Mutants of a minibinder against a Penicillium MAPEG protein

The target was a membrane-associated, eicosanoid/glutathione metabolism (MAPEG) protein from Penicillium.

Target sequence: MSALLTTLGLRAAPGQVAANHASALLVVNWFFAYILTSPRGAKIRLGLDHNVNPREDLTTYGEAAVQSGKITRRALDQLKRQTSAHANVQEGFTLFVAAILVSLYAGLPNETINTIGVWYSVSRVAYHLFYVKIETHSLSFLRSAAWWSGNISCLYALVQASKKL

Starting binder sequence: QDQEERDDMFIRYMASQFAGLASLFGEEEAKAIAEAGAFYMRVNGGLSDEQVERFLEYFDEFYEALQ

Computed backbone of the complex, before any changes:
Amino acid sequence: MSALLTTLGLRAAPGQVAANHASALLVVNWFFAYILTSPRGAKIRLGLDHNVNPREDLTTYGEAAVQSGKITRRALDQLKRQTSAHANVQEGFTLFVAAILVSLYAGLPNETINTIGVWYSVSRVAYHLFYVKIETHSLSFLRSAAWWSGNISCLYALVQASKKL
Amino acid sequence: QDQEERDDMFIRYMASQFAGLASLFGEEEAKAIAEAGAFYMRVNGGLSDEQVERFLEYFDEFYEALQ
Repeated sequence: MSALLTTLGLRAAPGQVAANHASALLVVNWFFAYILTSPRGAKIRLGLDHNVNPREDLTTYGEAAVQSGKITRRALDQLKRQTSAHANVQEGFTLFVAAILVSLYAGLPNETINTIGVWYSVSRVAYHLFYVKIETHSLSFLRSAAWWSGNISCLYALVQASKKL
Repeated sequence: QDQEERDDMFIRYMASQFAGLASLFGEEEAKAIAEAGAFYMRVNGGLSDEQVERFLEYFDEFYEALQ
């Protein structure tokens, strides 16, 4: 626990200042938002990855694949949820970029910036998993909670930065 | 395409993406990225131990090709 906290920059090693991971956090979160959460991999697995009419993959081709028995309705519904979650994560990345850059400009401590980045990252991973994997309405609040946890991390950063600007 | 072939295409695709990311960093970081990718593929992708090993093999091939 203690070594992990030091490695992530959540606390300083004895006699040292915590490293600044802002740039790495931006790269990793970009990769998550644009690559890892992309439905392209899932479409490949399901045989729905068509370059000619990609916007029809979930409607025309997906429905035909379900009707022919190539994929299940459950698989198509999960792919639709993944596509929606991906769009939301991409849109949310803009807020994270702003939060990190403003925090750097305001001179927030490296430990604070790293904490915000890890908090955001965990929240967005949880959001994606909950959106894609959870099929019941009664558990949909977990998705919303994870989403807003990520938003709160960014708003916290911006409020803390405002105190120094 | 048969499911096994589609899964292999998926593994290659994801390995190429993680290797591309890893190519921006040094060897120590690249090893960490490979390990994180393997973990992500196991947890999120539901890959078996054999499939994760295939992922790491493809990762190494793509990473070396980008050097």

All structures were predicted, and each outcome came from comparing computed interface scores rather than from measurement.

The first mutant, F10→I/Y13→M/L21→H/L47→A, was predicted to impair binding severely. In the starting binder, F10 lay against target G41 and R45, Y13 against target R40, G41 and I44, and L21 against target F31, while L47 only grazed target R45. The mutant could not be placed reliably, so the loss of two aromatic rings was only a plausible cause.

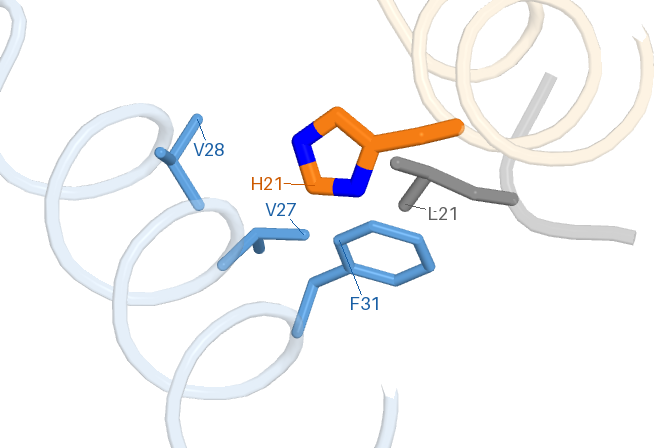
Binder L21→H beside target V27, V28 and F31, with the old side chain gray, the new one orange and target residues blue. These views use one predicted model apiece and draw its polar contacts as dashes; the text counts only contacts that most of the models share.

For Q3→I/D7→E/F10→D/L21→D, predicted affinity was far lower than for the start. Binder Q3 had hydrogen-bonded to the backbone of target R45, and binder D7 had formed a salt bridge with that arginine. No dependable binding mode emerged. Carboxylates are costly to bury and probably suited the packing sites at 10 and 21 poorly, though no mutation was isolated.

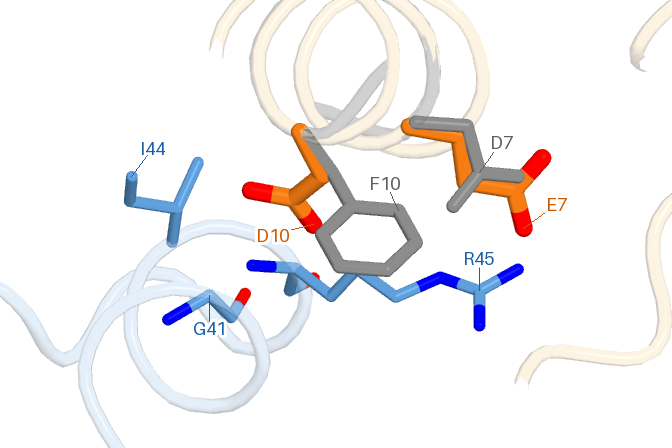
Binder F10→D/D7→E, laid onto the earlier design's pose, with target G41, I44 and R45.

D2→T was predicted to improve binding and became the running best. Neither aspartate nor threonine at this binder loop position made a lasting contact with the target, so the contacts did not explain the gain.

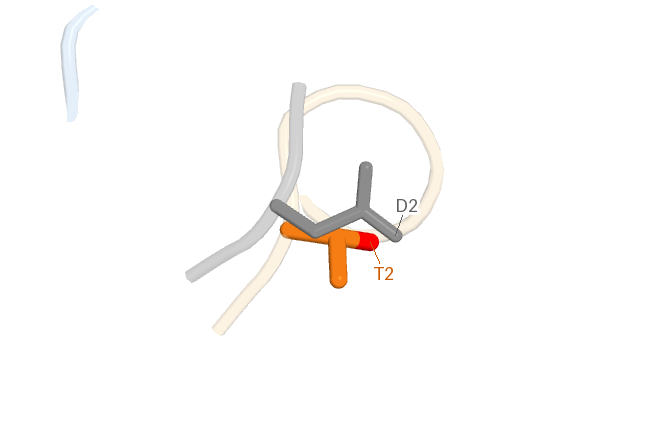
Binder D2→T, with no target residue near enough to draw.

Y13→F/F18→L/L21→V/Y40→F was far inferior to the running best by the score. Binder F13 lost the tyrosine's contacts, L18 kept target F31 but lost target L36, and V21 still met target F31. Binder Y40 had packed against target L36 and hydrogen-bonded to its backbone; F40 gave up that bond while adding target F32, V125 and H128. Elsewhere, binder M9 left target I44, and binder M14, F25 and V43 gained packing. The new contacts apparently could not offset those lost.

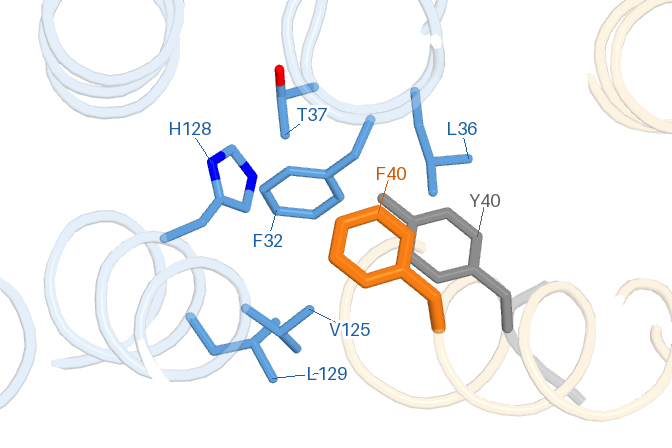
Binder Y40→F among target F32, L36, T37, V125, H128 and L129.

On its own, L21→V was expected to hurt binding. Both side chains reached target F31 from the binder's first helix, but the shorter valine may have covered the ring less well, and its β-branched shape is less favorable in a helix.

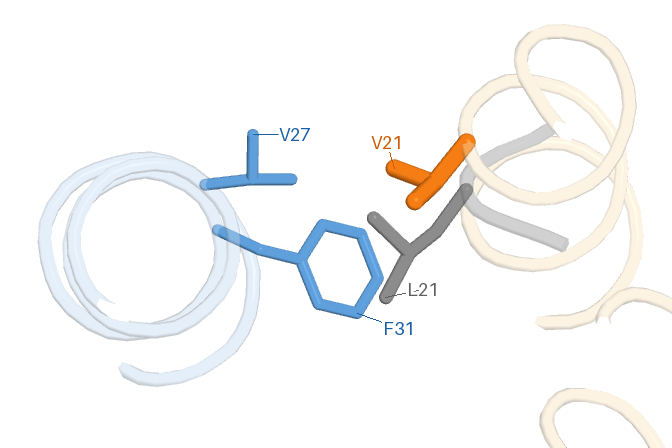
Binder L21→V with target V27 and F31.

R6→S/Y13→R/F18→M/Y40→T was predicted to destabilize the complex greatly. Binder R6 had rested on target R45 and bonded to its backbone, while the three binder aromatics had covered target residues from F31 to I44. The mutant's position was too uncertain to assign contacts. Removing those rings while putting an arginine near target R40 may have combined poorer packing with charge repulsion.

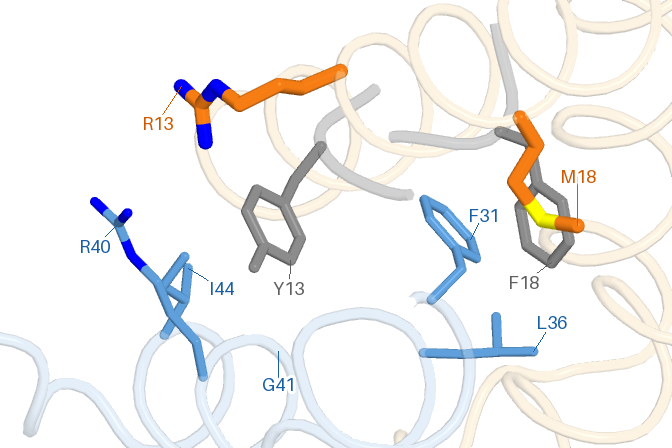
Binder F18→M/Y13→R with target F31, L36, R40, G41 and I44.

R6→Y left predicted affinity about the same and was not kept. The tyrosine, on the first helix, still leaned on target R45 and also touched target G47, but the backbone hydrogen bond was gone. Added packing may have balanced that loss.

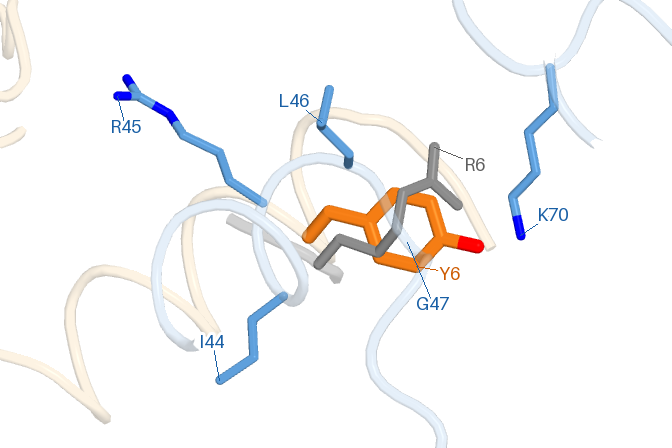
Binder R6→Y near target I44, R45, L46, G47 and K70.

Y40→W was predicted to stabilize the complex and was carried forward. On the binder's second helix, tyrosine had engaged only target L36. Tryptophan lost the hydrogen bond there but packed against target F32, L36, H128 and L129. Binder V43 also gained contact with target L129, and binder N44 a hydrogen bond to target H128. The broad indole ring seemed well suited to bridging these two helical stretches of the target.

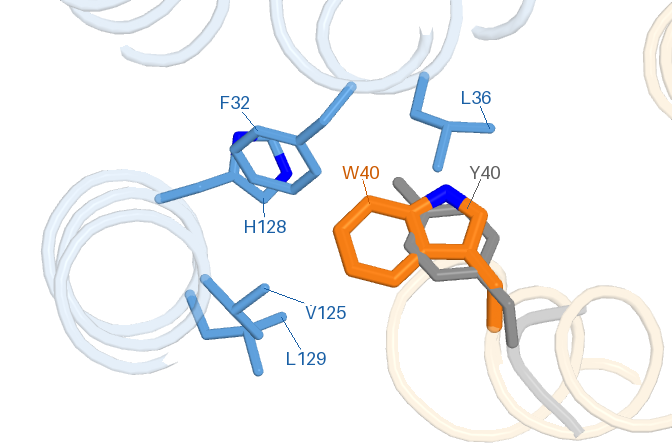
Binder Y40→W among target F32, L36, V125, H128 and L129.

Predicted affinity was much lower for F10→Y/Q17→E/F18→Y/L21→A. Both tyrosines kept the partners of the phenylalanines they replaced, and A21 still touched target F31. Binder E17 retained target I35 but lost F31, and binder F25 left target V27, although binder W40 gained a bond to the backbone of target L36. Thinner coverage of target F31, or hydroxyls in nonpolar surroundings, could have been responsible.

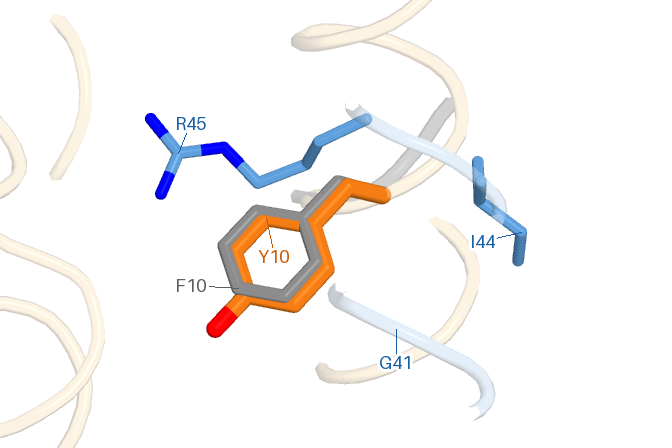
Binder F10→Y with target G41, I44 and R45.

F25→L was expected neither to help nor to hurt, and F25 stayed. Either residue in this binder loop rested on target V27, suggesting that a nonpolar side chain sufficed without a ring.

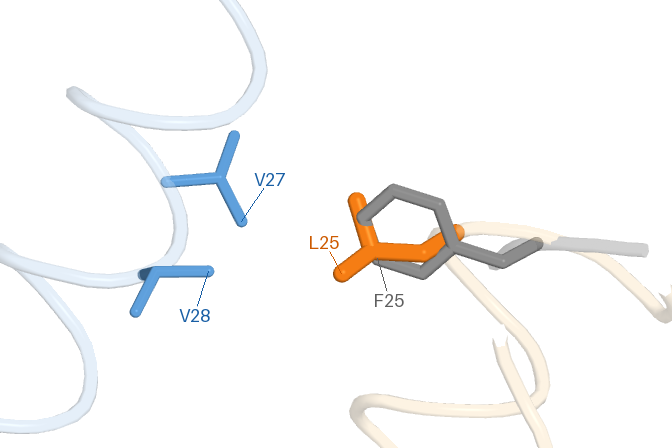
Binder F25→L beside target V27 and V28.

By the score, Q17→E alone was level with the running best and was not adopted. Glutamate lay against target F31 and I35 as glutamine had, probably through its methylene groups. This mutation by itself was therefore unlikely to explain the earlier loss in combination.

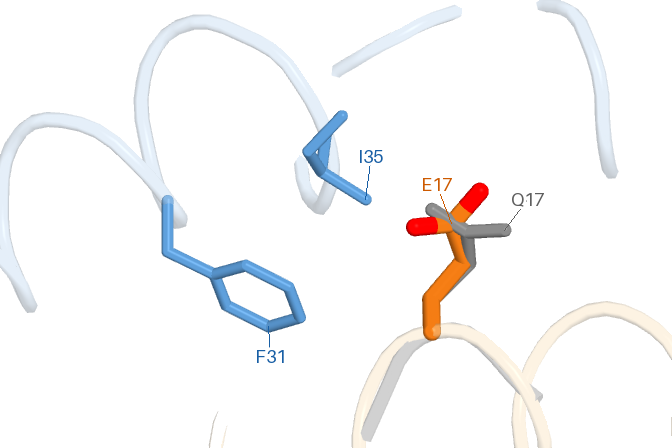
Binder Q17→E with target F31 and I35.

G45→S made no appreciable difference to predicted binding, so glycine remained. This second-helix residue hydrogen-bonded to target R45 through its own backbone, which serine could do as well. A new backbone bond from binder V43 to target K133 brought no evident benefit.

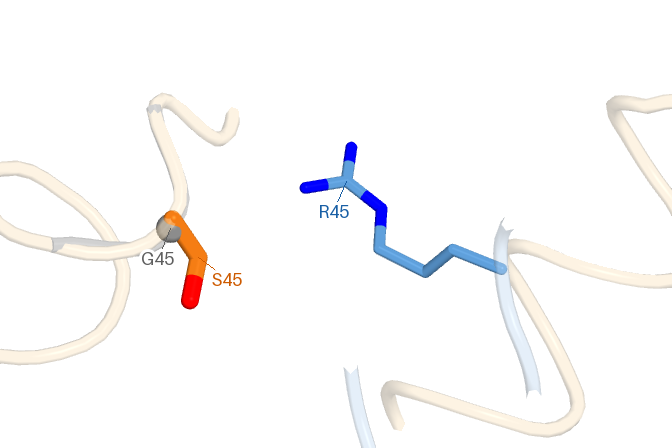
Binder G45→S beside target R45.

With M14→I, the predicted stability of the complex was essentially unchanged, and the running best stood. Methionine in the first helix had only brushed target L36 and isoleucine made no persistent contact, so there was apparently little to lose.

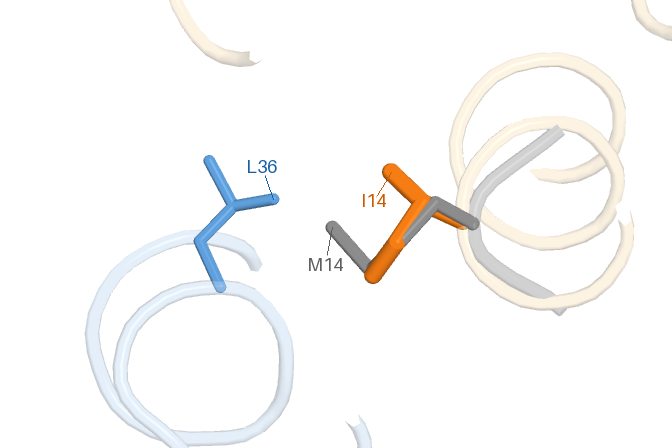
Binder M14→I near target L36.

R6→Q/Q17→K/A34→R/F39→W was superior by the score and became the running best. Binder Q6 preserved both the packing and the backbone hydrogen bond with target R45, and K17 kept target F31 and I35. On the second helix, position 34 had no lasting contact before or after, whereas W39 reached target V125, which F39 had not. That added packing was a plausible contributor, but no single mutation could be credited.

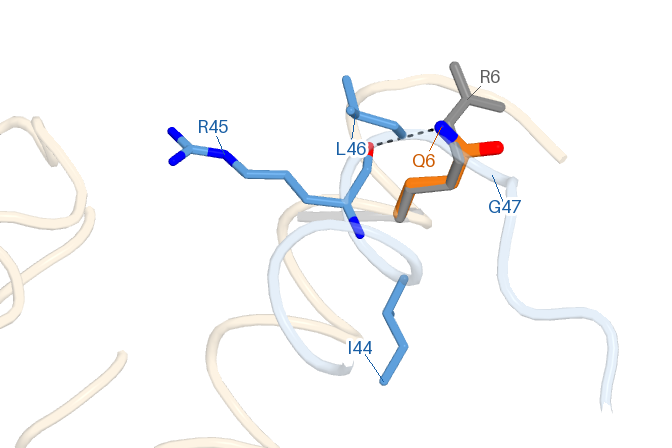
Binder R6→Q with target I44, R45, L46 and G47.

Q6→Y was predicted to leave binding much as it was, and Q6 was retained. As before, tyrosine stayed against target R45 and exchanged the backbone hydrogen bond for contact with target G47, seemingly an even trade.

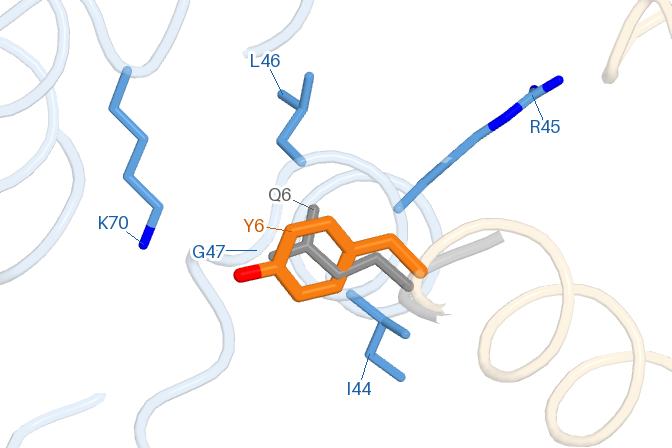
Binder Q6→Y near target I44, R45, L46, G47 and K70.

K17→F was predicted to impair binding and was dropped. Phenylalanine met target F31 and I35 just as lysine had, so the contacts alone gave no explanation. Flexible glutamine, glutamate and lysine may all have fitted this site more easily than a rigid ring.

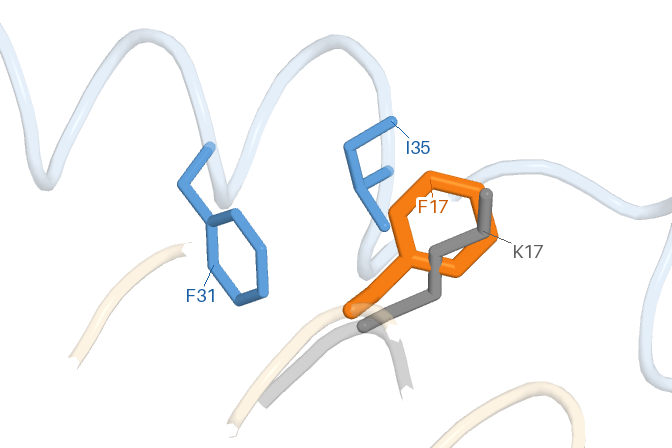
Binder K17→F with target F31 and I35.

The best design overall carried D2→T/R6→Q/Q17→K/A34→R/F39→W/Y40→W. Its interface was modelled with confidence, and its predicted affinity was far higher than that of the start.

Final binder sequence: QTQEEQDDMFIRYMASKFAGLASLFGEEEAKAIREAGAWWMRVNGGLSDEQVERFLEYFDEFYEALQ

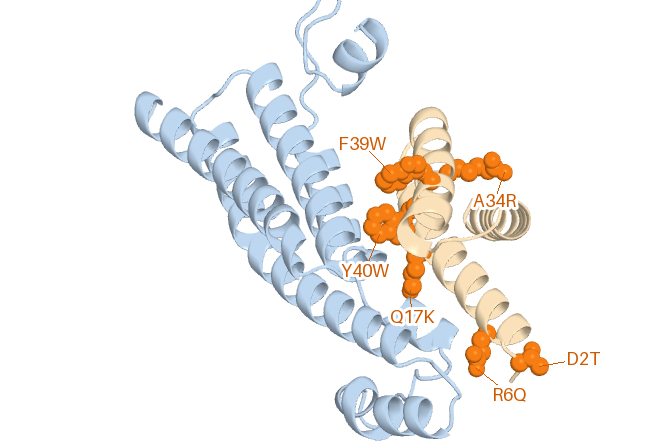
The whole final complex, with the target pale blue, the binder pale orange and side chains that differ from the start as orange spheres.

Taken together, the predictions favored a binder that laid aromatic and aliphatic side chains along the target from V27 to R45. Binder F10, Y13, F18 and L21 supplied much of this surface, with leucine preferred to valine at 21; the three aromatics were changed only in groups, so their separate importance remained uncertain. Binder Q3, Q6, D7 and the backbone of G45 provided polar contacts around target R45. On the second helix, tryptophan was favored at 40, spanning target F32, L36, H128 and L129, with binder W39, V43 and N44 extending that patch.

Binder position 17 accepted flexible polar side chains of either charge, position 25 took phenylalanine or leucine, and position 6 tolerated arginine, glutamine or tyrosine. Threonine was favored at 2 without a steady contact. The predictions argued against shortening binder L21, placing phenylalanine at 17, or replacing several of the central packing residues at once with smaller or more polar ones.